# Fitting a minibinder to an Mth938-like domain

An arginine on one of the target's helices is the landmark of this binding site. Its long side chain offers a partner both a hydrocarbon stem to lean against and a positively charged tip to pair with. The target is an Mth938-like domain-containing protein from a Gammaproteobacteria bacterium, and the sequence here may represent just one domain of it. The binder is a helical miniprotein of 75 residues.

Target sequence: MDITQEFGPGNYRIRAYEAGRVVINERAFTDSLIVTPDRLEPHWPPRTLAALEPTNLELIMALQPEVVLLGTGPRLRFPAPEVMDFFRRKRIGFETMDTAAACRTFNVLMAEGRAVAAALLMA

Starting binder: NKEEKIMKLVEKLAEEVAEMGVDEEEFQKIKVEVFKILKKEAKKIGMGSLLNIVYLLAKFDQIAQELMEEAKKKQ

Co-folded model of the target and the binder:
């Protein structure tokens, strides 16, 4: 089955992921990034989960996603309480997972035409 | 209860997929089908919000990947 026949209306697809490296469409990225079906921010400032602060999430909120996927790097980890409080206060649904799972989940939701935002940490 | 039933479905699907021994590309295609199954079943029990379905899908992915990784270590 050709997976490209099931994609939604957006431009961006995560083609491959391995630790420290993601391929979106035909470009490889090694920095933390935010991707939606229609937008790519390839230089998202926090390099690690420990560096993630609520102010780093403001771009995502402007996109008004149905759901936010937080890819926490090679292992599932949980963000600091301040970040969790940000999502709670904004009433934005989000799900935390390792970055490989976030890439897979993004592609599923994009194929279903959903307004997903993936915030991917590589480390 | 209803939540236990759907979590048992998630576990069953993850076990079946892990036993198939699929590569990453095939897993991605199967995950699309699993999303559709979970959406249908979650709606039947009042858990049809996208966030709930994404949670269930994330649990499926986590369990399936752990099982496939354990199987590789036993080889």
């Amino acid at each position: 089955m050709d997976i490209t026949q099931e994609f939604g209306p957006g431009n961006y697809r995560i083609r491959a992921y391995e630790a420290g490296r993601v391929v979106i469409n035909e470009r490889a990225f090694t920095d933390s990034l935010i991707v939606t079906p229609d937008r790519l921010e390839p230089h998202w400032p926090p390099r690690t989960l420990a560096a993630l602060e609520p102010t780093n999430l403001e771009l995502i909120m402007a996109l008004q996603p149905e759901v936010v996927l937080l890819g926490t790097g090679p292992r599932l980890r949980f963000p600091a309480p301040e970040v969790m409080d940000f999502f709670r206060r904004k009433r934005i649904g989000f799900e935390t997972m390792d970055t490989a799972a976030a890439c897979r989940t993004f592609n599923v939701l994009m194929a279903e035409g959903r307004a997903v935002a993936a915030a991917l940490l590589m480390a | 209860n209803k939540e236990e039933k759907i979590m048992k479905l998630v576990e069953k699907l993850a076990e079946e997929v892990a036993e198939m021994g699929v590569d990453e590309e095939e897993f991605q295609k199967i995950k699309v089908e699993v999303f559709k199954i979970l959406k249908k079943e979650a709606k039947k029990i009042g858990m049809g919000s996208l966030l709930n379905i994404v949670y269930l899908l994330a649990k499926f992915d986590q369990i399936a990947q752990e099982l496939m990784e354990e199987a590789k270590k036993k080889q």

None of these binders has been made or assayed, so every structure and binding effect is a prediction.

The arginine is the target's R104. Further along its helix lie the nonpolar V108 and L109, and nearby strands contribute V67, F94 and E95. The binder meets this surface with its second and third helices. Each candidate carries mutations in the binder and is compared with the working design, meaning the best sequence so far, which at first is the starting binder.

## 1. L57V

With L57V, the binder likely ranks below the working design. In the binder's third helix, L57 rests against the target's V108, whereas valine in its place has no stable partner. Valine is just as nonpolar but a carbon shorter, so the problem is probably reach. Leucine stays.

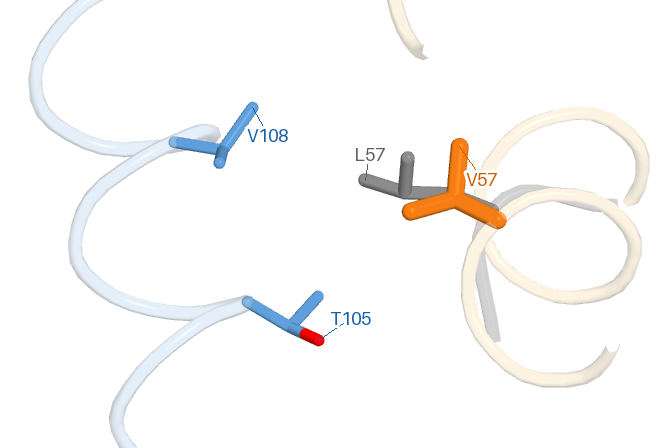
L57V near the target's T105 and V108, with the old side chain in gray, the new one in orange and target residues in blue. Dashes in these pictures mark polar contacts in a single prediction; some don't hold up in repeat predictions, and the text doesn't count them.

## 2. K39P

In the K39P variant, the predicted bond with the target is far weaker than in the working design. K39, in the binder's second helix, only grazes the target's E112, yet with proline there no reliable bound arrangement emerges. So faint a contact is unlikely to explain this. Proline lacks the backbone NH that a helix uses for hydrogen bonding, and it may distort a helix that supplies much of the interface. The mutation is dropped.

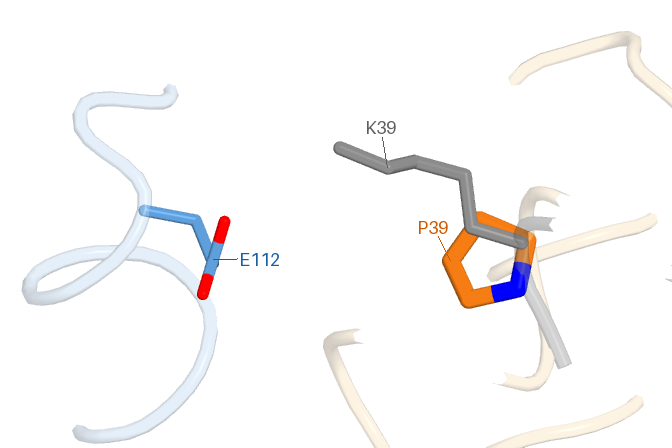
K39P beside the target's E112, with the variant superimposed on the earlier design's pose.

## 3. F27D and V54H

I'd call F27D with V54H a heavy loser for predicted binding. The binder's F27, in the second helix, lies against the target's R104, while V54, in the third, touches E95 and L109. The candidate has no dependable docked position.

Aspartate might seem a natural partner for arginine, but it gives up the broad face of the phenyl ring. Histidine brings a larger, polar ring next to a leucine. Either change could be responsible, and neither is kept.

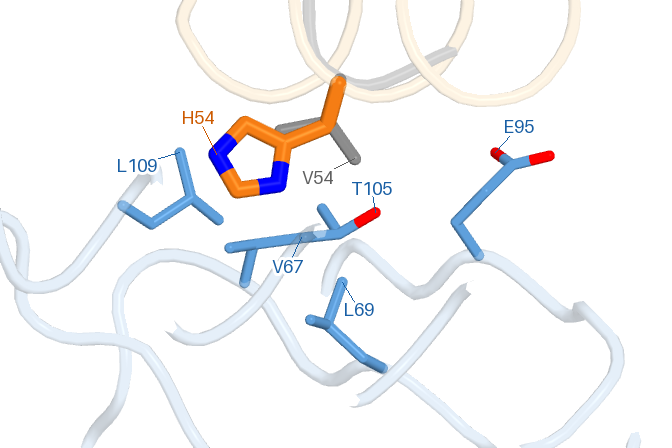
V54H among the target's V67, L69, E95, T105 and L109, with the variant overlaid on the earlier design's pose.

## 4. V54I

With the working design as the baseline, V54I lowers predicted affinity. Isoleucine preserves valine's contacts with the target's E95 and L109 and also reaches V67. However, the binder's L51, one helical turn away, loses touch with the target's F94. The extra carbon may nudge the helix off the strand, so that a local gain costs a neighbor its fit. Valine stays.

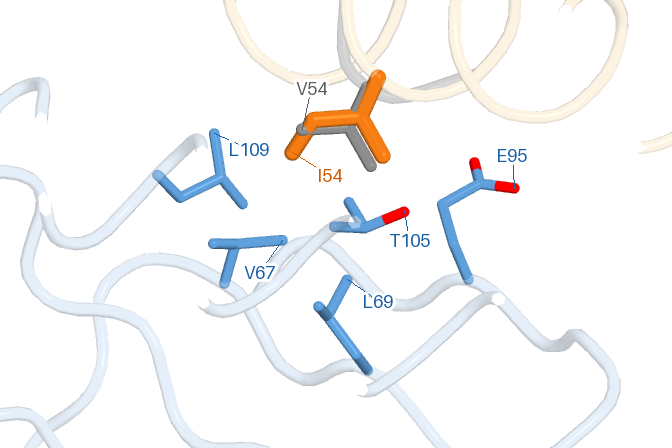
V54I with the target's V67, L69, E95, T105 and L109.

## 5. Q28E and L50Y

With Q28E and L50Y, the binder likely ranks far below the working design. Q28, in the second helix, leans on the target's R104 and hydrogen-bonds to its backbone. Glutamate instead forms a salt bridge with the target's R13 and a hydrogen bond with N107. In the third helix, L50 sits against the target's E66, V67 and R114, and tyrosine trades E66 for L109.

Elsewhere, the binder's K31 comes away from R104 and L51 from F94. The new interactions apparently fail to repay those lost, though the blame cannot be assigned to either mutation. Both are discarded.

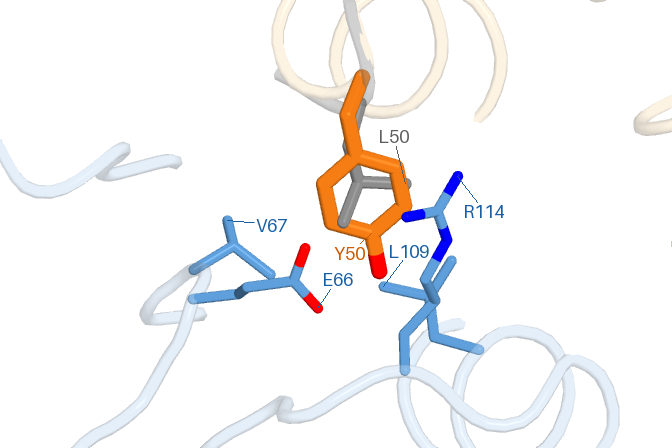
L50Y with the target's E66, V67, L109 and R114.

## 6. D61V

In the D61V variant, the modelled bond with the target is much weaker than in the working design. From the third helix, D61 touches the target's A101 and forms a salt bridge with R104. With valine, the binder finds no convincing placement. Valine is similar in size but cannot pair with the arginine's tip, which suggests that the negative charge matters here. Aspartate remains.

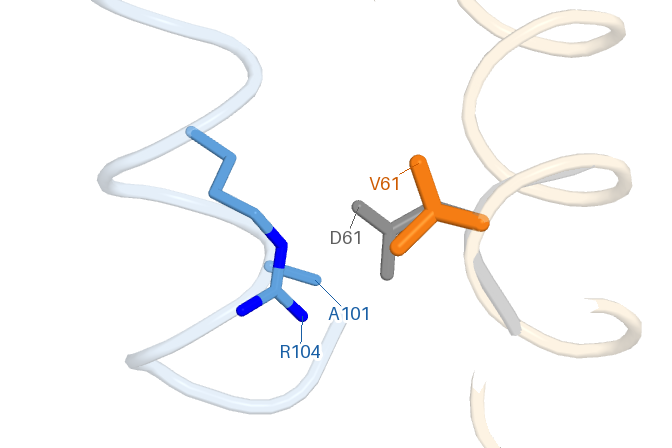
D61V near the target's A101 and R104, with the variant placed onto the earlier design's pose.

## 7. L50F and L57F

I'd expect L50F with L57F to be a major loser for binding the target. The binder's L50 normally meets the target's E66, V67 and R114, and L57 meets V108. With both replaced, the complex cannot be modelled with confidence. The side chains are still hydrophobic, so the bulk and rigidity of the rings are plausible culprits, at either position or both. The leucines stay.

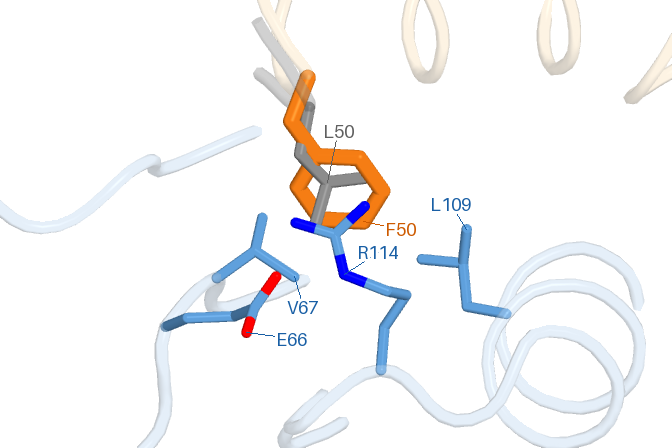
L50F with the target's E66, V67, L109 and R114.

## 8. F27W

Against the working design, F27W sharply lowers computed affinity. Tryptophan lies against the target's R104, just as phenylalanine does, but the surrounding contacts change. The binder's E24 loses its salt bridge with R104, K31 loses its hydrogen bond to T105, and D61 parts from A101, while K36 gains a contact with E112. The larger ring seems to unsettle its neighbors, so being aromatic is not enough. Phenylalanine is retained.

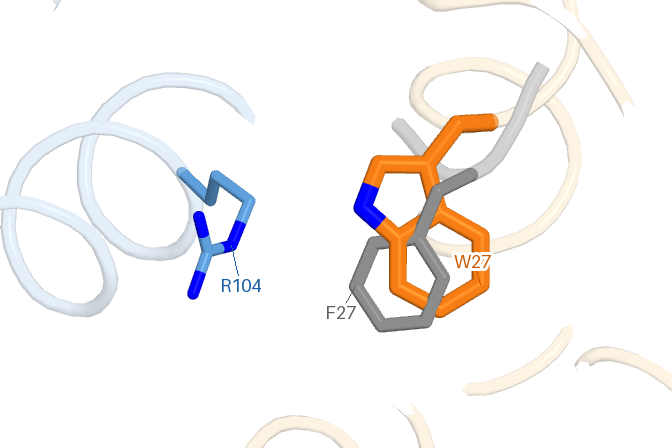
F27W beside the target's R104.

## 9. F27Q and K29M

With F27Q and K29M, the binder likely falls well below the working design. Glutamine does not keep the ring's contact with the target's R104, and methionine does not keep the contact that K29, also in the second helix, makes with the target's M1. The binder's E24 loses its salt bridge to R104, and Q28 and K31 no longer nestle against that arginine. This pattern hints that F27 organizes the group, although K29M may contribute. Neither mutation goes forward.

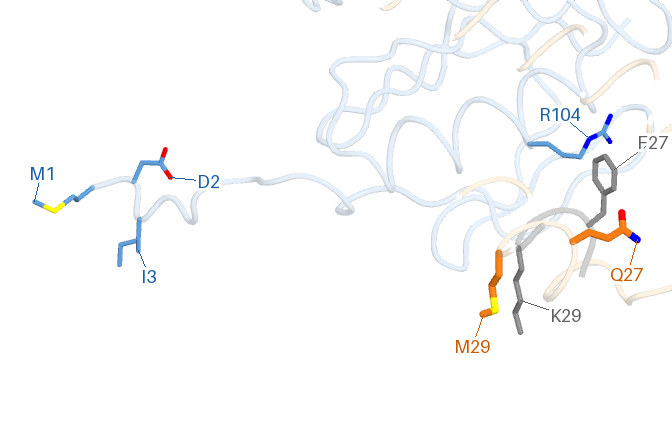
K29M and F27Q with the target's M1, D2, I3 and R104.

## 10. L51G

In the L51G variant, the expected bond with the target is far weaker than in the working design. The binder's L51 covers the target's G93 and F94, where a loop enters a strand. Glycine merely brushes G93 and E95. Removing the side chain gives up nonpolar contact, and glycine's flexibility may also loosen the third helix. Leucine is kept.

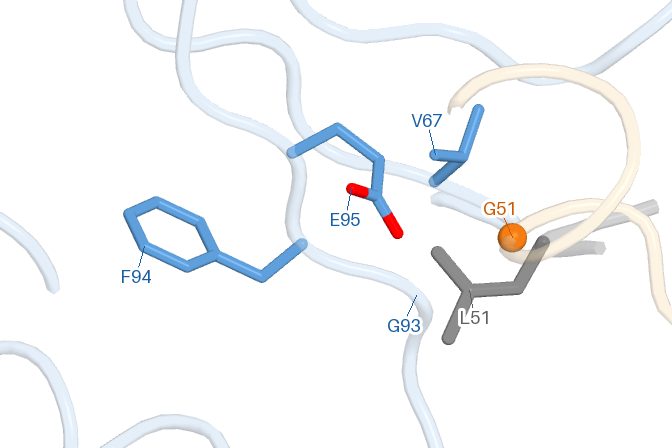
L51G near the target's V67, G93, F94 and E95.

## 11. K29F and V32K

I'd call K29F with V32K a winner for predicted binding. Both sit in the binder's second helix. Phenylalanine at 29 gives up lysine's contact with the target's M1 and finds no lasting replacement. At 32, valine only skims the target's V108 and E112, whereas lysine settles against V108, though it also brings its positive charge near the target's R13.

Lysine's long hydrocarbon stem may cover V108 better than valine can. Still, the contacts explain the gain only partly, and neither mutation is tried alone. Both enter the working design.

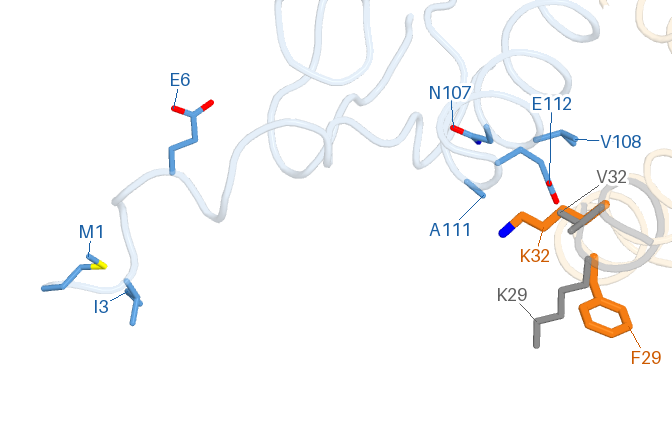
V32K and K29F with the target's M1, I3, E6, N107, V108, A111 and E112.

## 12. L50M and L57A

With the updated working design as the baseline, L50M with L57A greatly lowers predicted affinity. The leucines' contacts, with the target's E66, V67 and R114 for L50 and V108 for L57, give way to a complex with no trustworthy geometry. Alanine is shorter still than the valine that fails to reach V108, so a similar gap is plausible. The flexible methionine could also play a part. Both mutations are set aside.

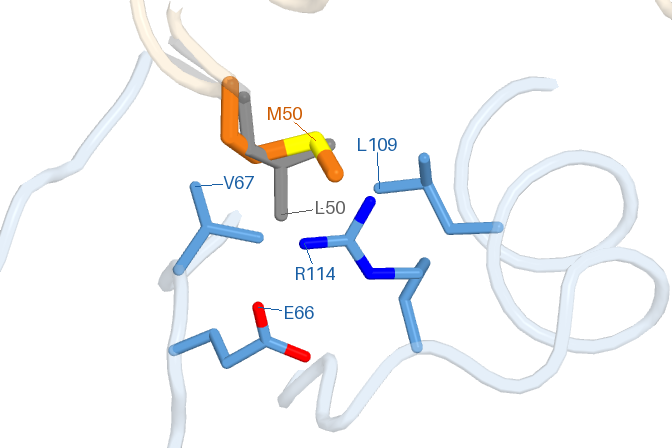
L50M near the target's E66, V67, L109 and R114, with the variant superimposed on the earlier design's pose.

## 13. F27L and L51G

With F27L and L51G, the binder likely ranks a long way below the working design. Neither new residue holds on to the target, so position 27 loses R104 and position 51 loses G93 and F94. The binder shifts, and its E24 and Q28 also let go of R104. Its L9 now touches the target's E112, while its K12 meets V108 and forms a salt bridge with E112.

These contacts belong to a different placement and evidently do not compensate. Since L51G is already very costly alone, this candidate says little about F27L itself. The working design is unchanged.

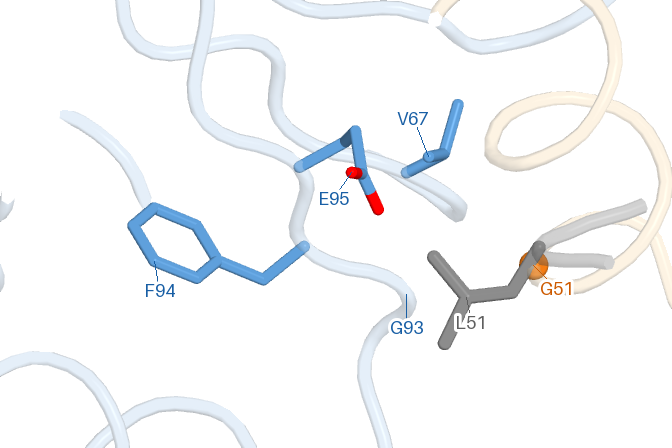
L51G with the target's V67, G93, F94 and E95.

## 14. F27A and Q62L

In the variant with F27A and Q62L, the computed bond with the target is much weaker than in the working design. Alanine removes the ring that lies against the target's R104. Leucine replaces a third-helix glutamine that has only fleeting contact with the target's L76. No credible docking results. Losing the ring is the likelier cause, but the pair cannot be separated, and both are dropped.

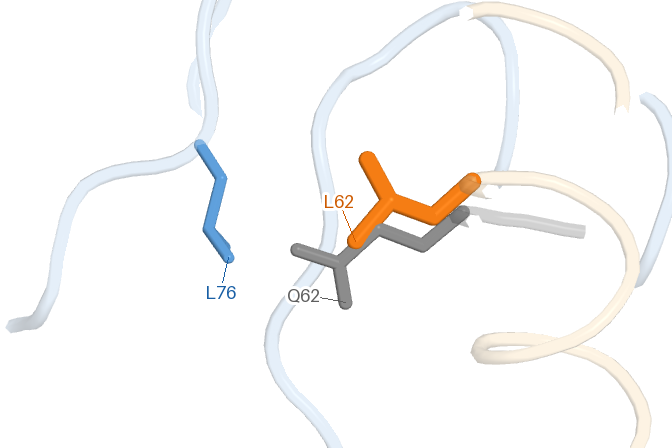
Q62L near the target's L76.

## 15. K31M

I'd expect K31M to be a winner for binding the target. From the second helix, K31 lies against the target's R104, T105 and V108 and hydrogen-bonds to T105, but it also holds a positive charge close to R104. Methionine keeps the R104 and V108 contacts and gives up T105. The binder's Q28 meanwhile gains contact with the target's N107, including a hydrogen bond.

Methionine resembles lysine's flexible stem without the charge. Relief from repulsion, perhaps helped by the new Q28 interaction, probably outweighs the lost hydrogen bond. K31M joins the working design.

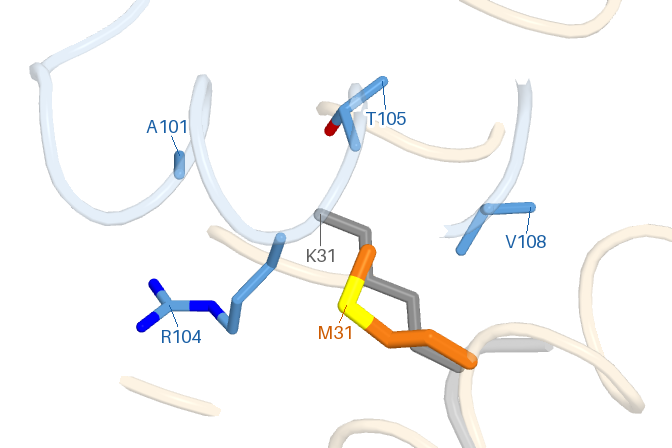
K31M with the target's A101, R104, T105 and V108.

## 16. E25Q

Relative to the working design, E25Q keeps predicted affinity at about baseline. Neither glutamate nor glutamine at this second-helix position makes a persistent contact with the target, which may be why removing the charge matters so little. The working design keeps E25.

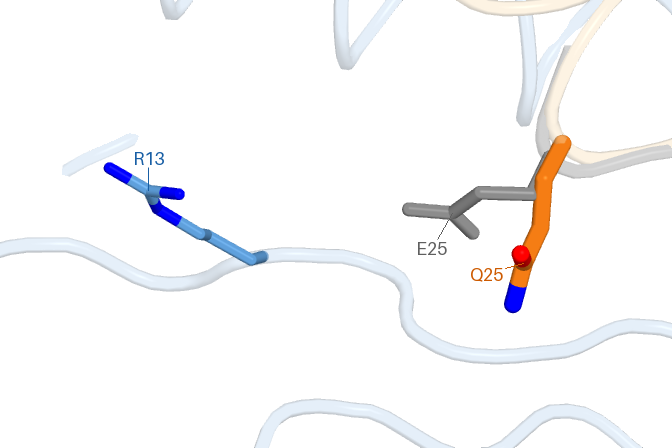
E25Q with the target's R13.

## The resulting design

The best design overall carries K29F, V32K and K31M. It is predicted to bind better than the starting binder, and its interface is modelled with confidence.

Final binder: NKEEKIMKLVEKLAEEVAEMGVDEEEFQFIMKEVFKILKKEAKKIGMGSLLNIVYLLAKFDQIAQELMEEAKKKQ

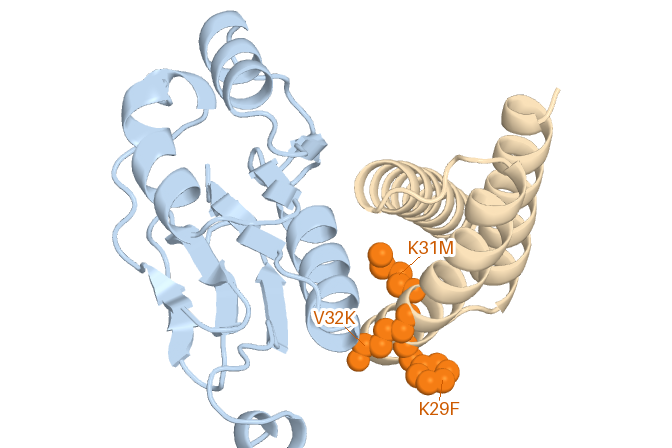
The whole final complex, with the target in pale blue, the binder in pale orange and side chains that differ from the start as orange spheres.

## What this target wants from a binder

The predictions favor surrounding the target's R104 with both charged and uncharged partners. The binder's E24 and D61 supply salt bridges, F27 and Q65 lie against the side chain, and Q28 hydrogen-bonds to its backbone and to N107. At position 31, neutral methionine is preferred to lysine. Phenylalanine fares best at 27, although only tryptophan is compared with it in isolation.

Around the target's V108 and L109, the models favor hydrocarbon of the right length: leucine at binder position 57 and valine at 54, alongside M31, F35 and the stem of K32, which is supported only together with F29. Toward the strands, the favored design keeps L50 against V67, L51 against G93 and F94, and Y55 against E95.

The predictions argue against proline at 39, glycine at 51, losing the acid at 61, shortening 57, or enlarging 27 or 54. They also caution against judging a mutation by its new contacts alone, since several candidates that gain a contact lose others and rank lower.